# Antibody substitutions at the surface of MraZ

The target is the transcriptional regulator MraZ from Slackia.

Target sequence: MTALFGEYRHKVDAKGRLTLPSPFRKALTEETQLVVVPSTKNEFLSVYTAEGFETWVDALFEKRGGFNPSDRMHVLARTKLNASAVSSSMDSVGRINLASKQRELAGLDKDVVLIGNTDHFEIWDAKRWDEFQSSIDLDALLFS

Starting antibody Fv, numbered sequentially along each chain: VH: QVQLQESGPGLVKPSQTLSLTCSFSGFSLSDVLEFDGWIRQPSGKGLEWLAYILDEEFKFYNPSLKSRLTISKDTSKNQVSLKITSVTAADTAVYFCARMILGEFAYWGQGTLVTVSS VL: DIQMTQSTSSLSASVGDRVTITCRASQRISNLLAWYQQKPGKAVKLLIYYADKLESGVPSRFSGSGSGTDYTLTISSLQQEDFATYFCQQYYSIPWTFGQGTKLEIK

This is the structural model for those sequences.
């Protein structure tokens, strides 16, 4: 998948569908299986390709020597990660569907912001994103 | 860098309930992989694992103490709590909280002493 | 329950010495073993996980080895700050269990 960048403001319709910005649509096809995963604090949704999600999950375990099916904690963690994921795809007009449960968890209303994050993208409630950005002190981050 | 701080009563009378709180600060490596636990150490003795928690759906207890233990996690406050009912002198120990990454306890608090005495 | 045994409770050595601490599990634990350092008044520090993997930020003089039931922590050149109690832990099955500890005393 082509690297994803940028910030895009869009709307989620009443049925939970979201039109992707042109750069994101060009990186995908209708056959591309997508995986939508809530962030750990339910502040946004992450969208990966199925392959990208698998790679991301594998990378978490590789920091600890790779997935070990005899390790109960590895099994529980992988189960939790997979149970929180929902499959999706892009339709012929460039929209993806967001499950209602995930939209509720991430606090998504009509207005959302899509953030490219190289190998995936994020979907934020627009008000929460603006509050998050207004709270960032780049000088403190750089000189702390 | 995750920092952990235990808070407890110091002194508890026999038969009462011991309540402990662990407060976390710092960035989280991964909330879906953040298991938090409690370990205790009686004076001059070895370490004993008590419980760990991922979230309210995934809690695990040392079977020898399970009937007396309750672990909970409040992610909005970045806190994990442990309750031990019907305490005796055998529960006198230093109590540690720790954050576990996939089975090993990577980050520990400094411990808090709890003495069970009349 | 899996019992973890550290046969040596106390060990004396000089700065610069190579020190070996052993740990035995009552059954095979598939290398799901960690080593910890405990100093009075300080937070416990993870040194080794998965039997032989060095935790980030731990000096390279620490190493782990072993398999099956027998595991070893080695300090290749003992430093003054290495005075501490060292213990192993299995995380193969619940309940997680710890060795009794080996207190390392510097002569």
């Amino acid at each position: 998948m082509t690297a994803l960048f940028g910030e895009y403001r869009h709307k989620v319709d009443a049925k939970g569908r979201l039109t992707l910005p042109s750069p994101f649509r060009k990186a995908l096809t209708e056959e591309t299986q997508l995986v939508v995963v809530p962030s750990t604090k339910n502040e946004f949704l992450s969208v990966y390709t199925a392959e990208g999600f698998e790679t991301w999950v594998d990378a978490l375990f590789e920091k600890r020597g790779g997935f070990n099916p005899s390790d109960r904690m590895h099994v529980l963690a992988r189960t939790k990660l997979n149970a929180s994921a929902v499959s999706s795809s892009m339709d012929s007009v460039g929209r993806i569907n967001l499950a209602s449960k995930q939209r509720e968890l991430a606090g998504l209303d009509k207005d959302v912001v899509l953030i490219g994050n190289t190998d995936h993208f994020e979907i934020w409630d627009a008000k929460r994103w603006d509050e998050f950005q207004s709270s960032i002190d780049l000088d403190a981050l750089l000189f702390s | 860098q995750v920092q952990l701080q235990e808070s407890g009563p110091g002194l508890v009378k026999p038969s009462q309930t011991l309540s402990l709180t662990c407060s976390f600060s710092g960035f989280s490596l991964s909330d879906v992989l953040e298991f938090d636990g409690w370990i205790r150490q009686p004076s001059g003795k070895g370490l004993e694992w008590l419980a760990y928690i991922l979230d309210e759906e995934f809690k695990f207890y040392n079977p020898s103490l399970k009937s007396r233990l309750t672990i909970s996690k409040d992610t909005s406050k970045n806190q994990v709590s442990l309750k031990i009912t019907s305490v005796t002198a055998a529960d006198t120990a230093v109590y540690f909280c720790a954050r576990m990454i996939l089975g090993e306890f990577a980050y520990w608090g400094q411990g808090t002493l709890v003495t069970v005495s009349s | 329950d899996i019992q973890m045994t550290q046969s040596t409770s106390s060990l004396s050595a000089s700065v610069g010495d190579r020190v070996t601490i052993t740990c035995r599990a009552s059954q095979r634990i598939s290398n799901l073993l960690a080593w910890y350092q405990q100093k009075p008044g300080k937070a416990v520090k993870l040194l080794i996980y998965y039997a032989d993997k060095l935790e980030s930020g731990v000096p390279s003089r620490f190493s782990g080895s072993g398999s099956g039931t027998d595991y070893t922590l080695t300090i290749s050149s003992l430093q003054q700050e290495d005075f501490a109690t060292y213990f192993c832990q299995q995380y193969y099955s619940i309940p997680w269990t710890f060795g009794q500890g080996t207190k390392l005393e510097i002569k």

All structures and binding outcomes here are computed predictions, with nothing measured at the bench.

## The G65–D71 loop and its neighbours

The first candidate combines heavy-chain V32->I with light-chain L32->W and W96->Y. The original residues rest against target T40, D71 and M73, respectively. Predicted binding is much stronger, and this becomes the best design so far.

The antibody shifts on the target. Light-chain W32 now lies across target G65, G66, N68 and H74, while light-chain Y96 hydrogen-bonds to target D71 and heavy-chain I32 only grazes target T40. Glycines leave backbone exposed, which plausibly suits a broad, flat ring, but the three substitutions share the credit here.

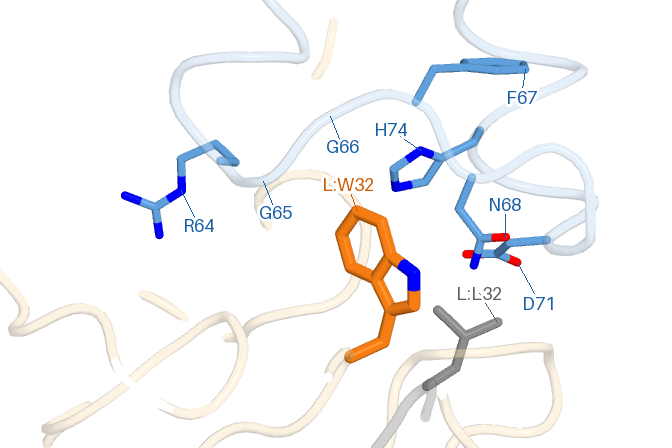
Light-chain L32->W beside target R64–N68, D71 and H74, with the old side chain gray, the new one orange and target residues blue. Each close-up shows one of several predicted models, with close polar atoms joined by dashes; the text goes by what most predictions agree on, which may be fewer bonds.

Next comes light-chain I94->L, at a residue that leans on target M73. It is predicted to be neutral and is not kept. Leucine just brushes target D71, R72 and M73, suggesting that the isoleucine's packing contributes little.

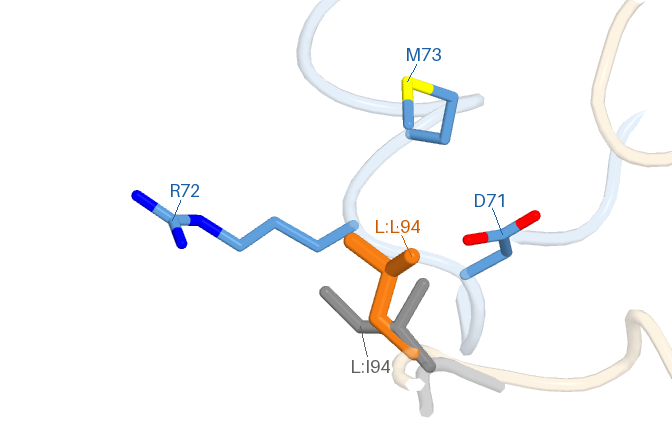
Light-chain I94->L near target D71, R72 and M73.

## Around R64 and G65

Heavy-chain I32->G and E104->S are tried with light-chain W32->I. Heavy-chain I32 skims target T40, heavy-chain E104 forms a salt bridge with target R64, and light-chain W32 covers the target's glycine pair. Computed binding goes down sharply, and the set is dropped.

The antibody cannot be placed reliably, so there are no new contacts to read. Losing the ring, losing the charge pair and loosening a loop with glycine could each contribute.

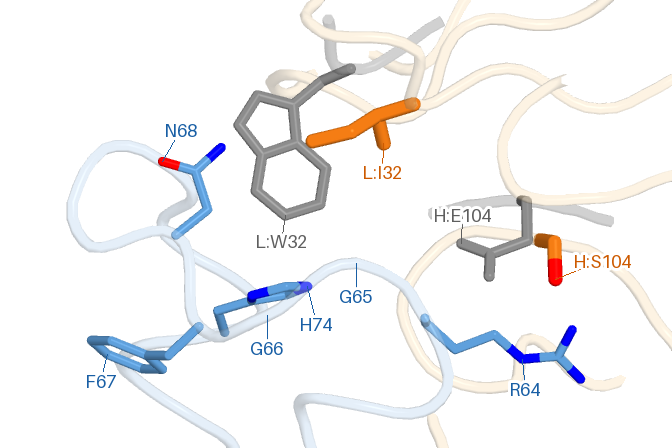
Light-chain W32->I and heavy-chain E104->S with target R64–N68 and H74.

Light-chain Y50->Q and E55->W replace a ring against target G65 and a second salt bridge to target R64. The modelled interface is about as good as before, and neither is retained.

Light-chain Q50 hydrogen-bonds to the backbone of target R64, while light-chain W55 finds no lasting partner. Heavy-chain D31 picks up a salt bridge to that arginine, which may offset the lost one.

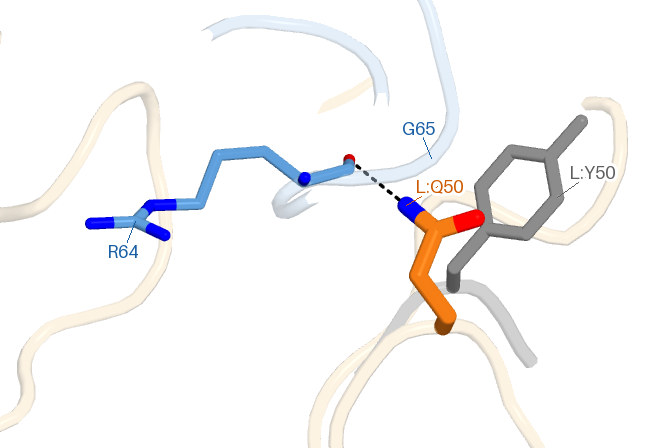
Light-chain Y50->Q next to target R64 and G65.

## Along the R72–L81 helix

Heavy-chain E57->F changes a residue at the fringe of target K80. Predicted binding holds level, so the glutamate stays. The phenylalanine makes no consistent contact, as one might expect at the rim of an interface.

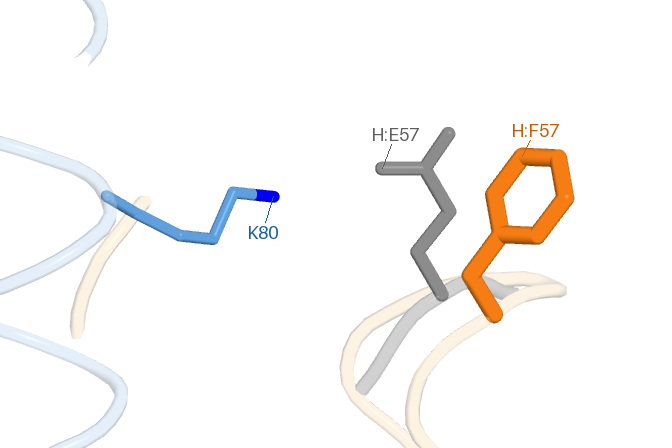
Heavy-chain E57->F near target K80.

The next candidate pairs heavy-chain L54->T and F60->R. The leucine lies along target K80, and the phenylalanine against target M73 and L76. Together they are predicted to be neutral and are left behind.

The threonine loses touch with the target, and the arginine sits against target R72 despite their like charges. Heavy-chain Y52 gains packing and a hydrogen bond to the backbone of target M73, and heavy-chain I32 reaches target F61, perhaps in compensation.

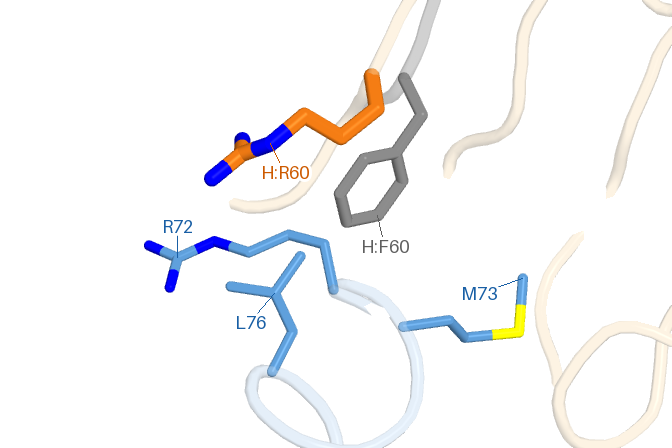
Heavy-chain F60->R with target R72, M73 and L76.

Heavy-chain M100->G removes a side chain that touches target M73. Computed binding hardly moves, and methionine remains. Glycine makes no stable contact, but heavy-chain Y52 now meets target M73 and may cover the loss.

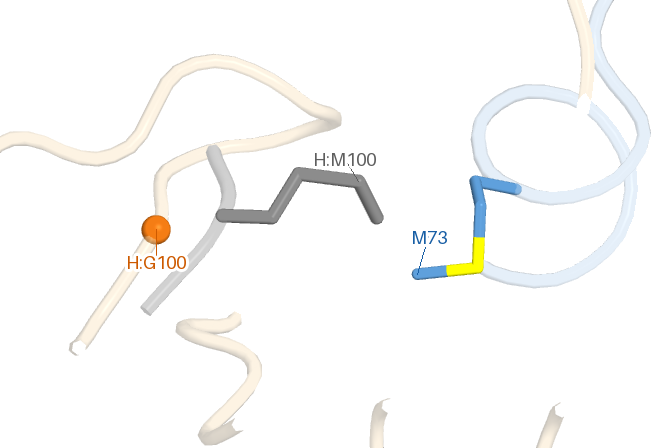
Heavy-chain M100->G beside target M73.

## The light chain over the loop

Light-chain S93->H alters a residue just within reach of target S70 and D71. The result is an equivalent predicted binder, which is not adopted. Histidine touches the same pair just as lightly, so its bulk seems to go unused.

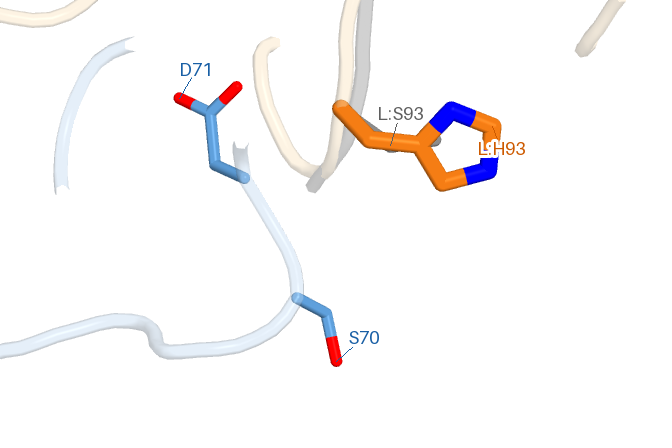
Light-chain S93->H near target S70 and D71.

Light-chain W32->T changes only the ring spanning target G65, G66, N68 and H74. The modelled interface deteriorates badly, and tryptophan stays.

Threonine has no persistent contact. Light-chain Y92 also lets go of target S70, and light-chain Y96 loses its packing against target D71. This isolates the tryptophan's importance and suggests that it helps seat its neighbours as well as covering the loop.

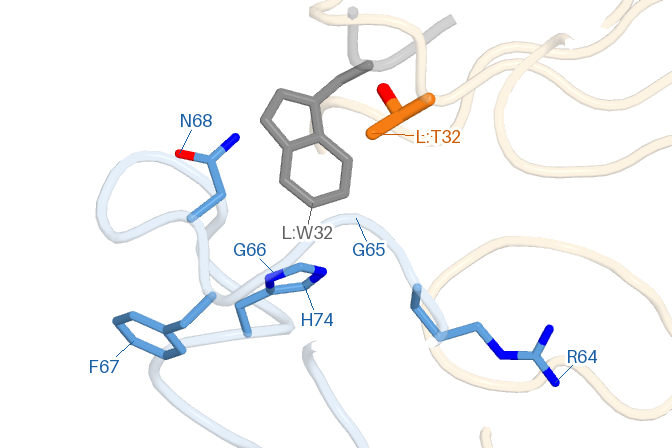
Light-chain W32->T facing target R64–N68 and H74.

## M73 and the flanking loops

Heavy-chain F35->W is combined with light-chain I94->L, both at residues that contact target M73. This is a better predicted binder, and both substitutions enter the best design so far.

Heavy-chain W35 spans target M73 and L76, while light-chain L94 maintains contact with target M73. Since the leucine was neutral alone, the larger ring's reach along this hydrophobic helix face is the likelier cause, though the two could cooperate.

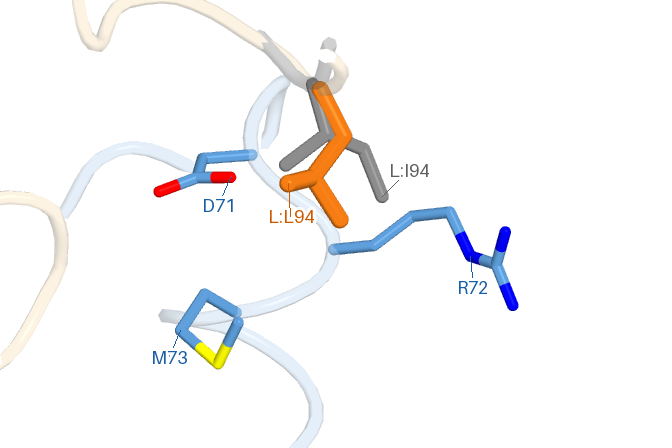
Light-chain I94->L alongside target D71, R72 and M73.

Next are heavy-chain D31->S and light-chain W32->Y. The aspartate rests on target T40, and the tryptophan still covers target G65, G66, N68 and H74. Predicted binding is weaker, and the pair is discarded.

Serine hydrogen-bonds to the backbone of target T40. Tyrosine hydrogen-bonds to the backbones of target G65 and G66, but packs only against N68. The new polar contacts apparently fail to replace the broader ring, although removing the aspartate may also cost something.

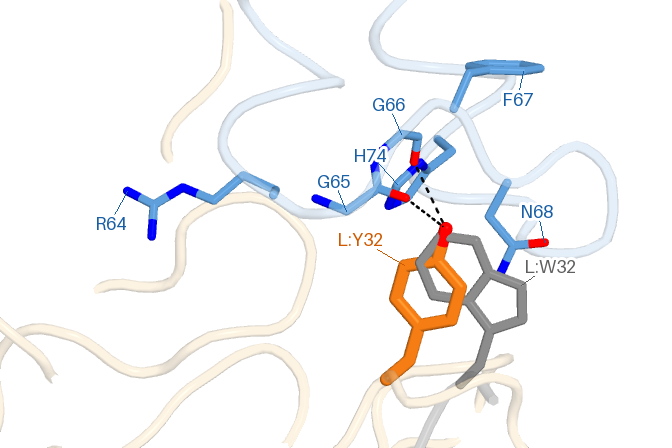
Light-chain W32->Y with target R64–N68 and H74.

Heavy-chain M100->I revisits the methionine lying against target M73. Computed binding goes up, and isoleucine is carried forward.

It touches the same target residue, while the backbone of light-chain Y91 gains a hydrogen bond to target N68 and some packing elsewhere is lost. A stiffer, branched side chain may fit more snugly. Glycine was tolerated in the earlier background, so methionine perhaps added little, but the contacts alone do not settle the reason.

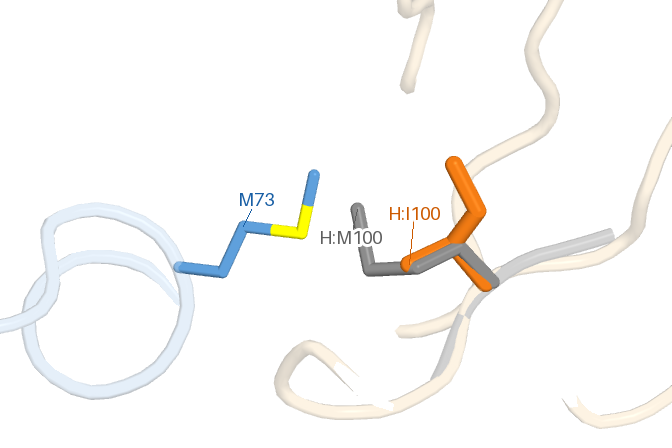
Heavy-chain M100->I against target M73.

## The light-chain rim and CDR-L3

Light-chain S30->D puts a charge where serine has no regular target contact. Predicted binding is essentially unchanged, and serine stays. The aspartate likewise finds no partner, probably because it is too distant.

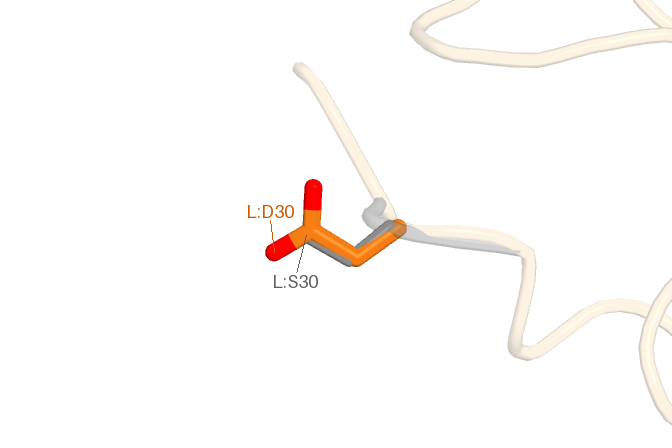
Light-chain S30->D, with no target residue near enough to draw.

Light-chain Y91->F, S93->R and Y96->H come together. Y91 bonds through its backbone to target N68, S93 skirts target S70 and D71, and Y96 hydrogen-bonds to target D71 while packing against it and M73. The set is predicted to be deleterious and is not kept.

Phenylalanine preserves the backbone bond, and arginine remains peripheral. Histidine keeps the hydrogen bond to target D71 but no longer packs against it, and heavy-chain L33 loses target A77 and L81. Looser packing may explain the decline, though no single substitution can be blamed.

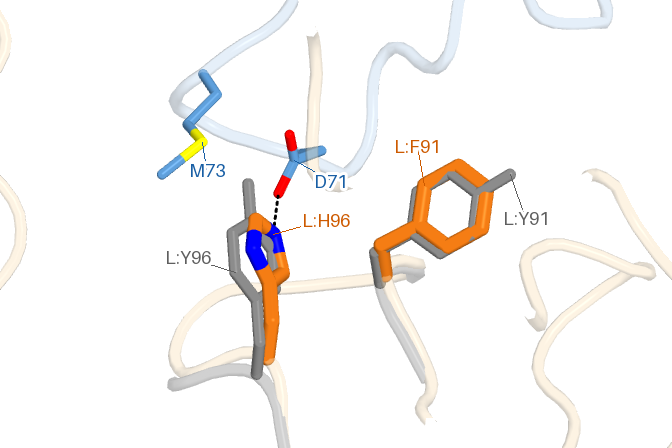
Light-chain Y96->H and Y91->F with target D71 and M73.

## Between F61 and H74

Heavy-chain L102->F enlarges a residue that nestles against target F61 and H74 and bonds through its backbone to H74. The modelled interface neither improves nor deteriorates appreciably, so leucine remains. Phenylalanine also reaches target A77 but loses the hydrogen bond, possibly an even trade.

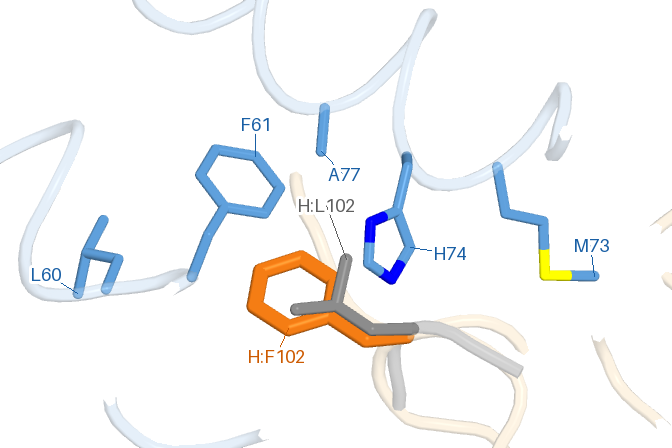
Heavy-chain L102->F among target L60, F61, M73, H74 and A77.

## The whole interface

The best design overall carries heavy-chain V32->I, F35->W and M100->I with light-chain L32->W, I94->L and W96->Y. It is a far better predicted binder than the start, with a confidently modelled interface.

Final sequence: VH: QVQLQESGPGLVKPSQTLSLTCSFSGFSLSDILEWDGWIRQPSGKGLEWLAYILDEEFKFYNPSLKSRLTISKDTSKNQVSLKITSVTAADTAVYFCARIILGEFAYWGQGTLVTVSS VL: DIQMTQSTSSLSASVGDRVTITCRASQRISNWLAWYQQKPGKAVKLLIYYADKLESGVPSRFSGSGSGTDYTLTISSLQQEDFATYFCQQYYSLPYTFGQGTKLEIK

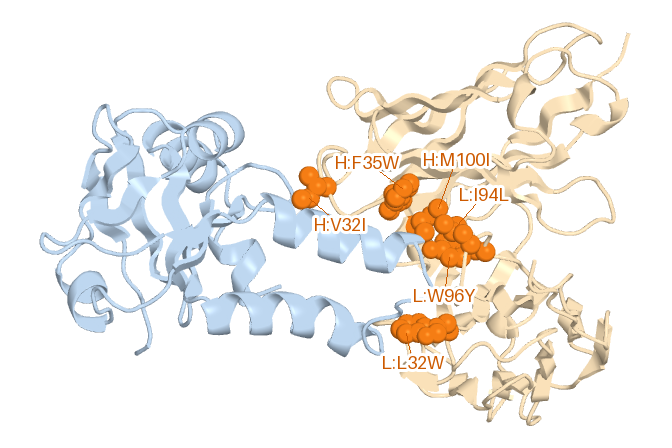
The final complex, with the target pale blue, the antibody pale orange and side chains that differ from the start as orange spheres.

The predictions favor, most clearly, tryptophan at light-chain 32 over the target's glycine-containing loop and H74. They also favor hydrophobic packing around target M73 and L76, supplied by tryptophan at heavy-chain 35 and isoleucine at heavy-chain 100. Light-chain Y96 both packs against and hydrogen-bonds to target D71, and the acidic heavy-chain E104 pairs with target R64, although neither is tested alone. Heavy-chain 102 accepts either leucine or phenylalanine against target F61 and H74.

Extra bulk or charge at heavy-chain 57 and light-chain 30 and 93 brings no predicted gain. The predictions argue against shrinking light-chain W32 and, more tentatively, against giving up broad packing on the loop even when hydrogen bonds are kept or added.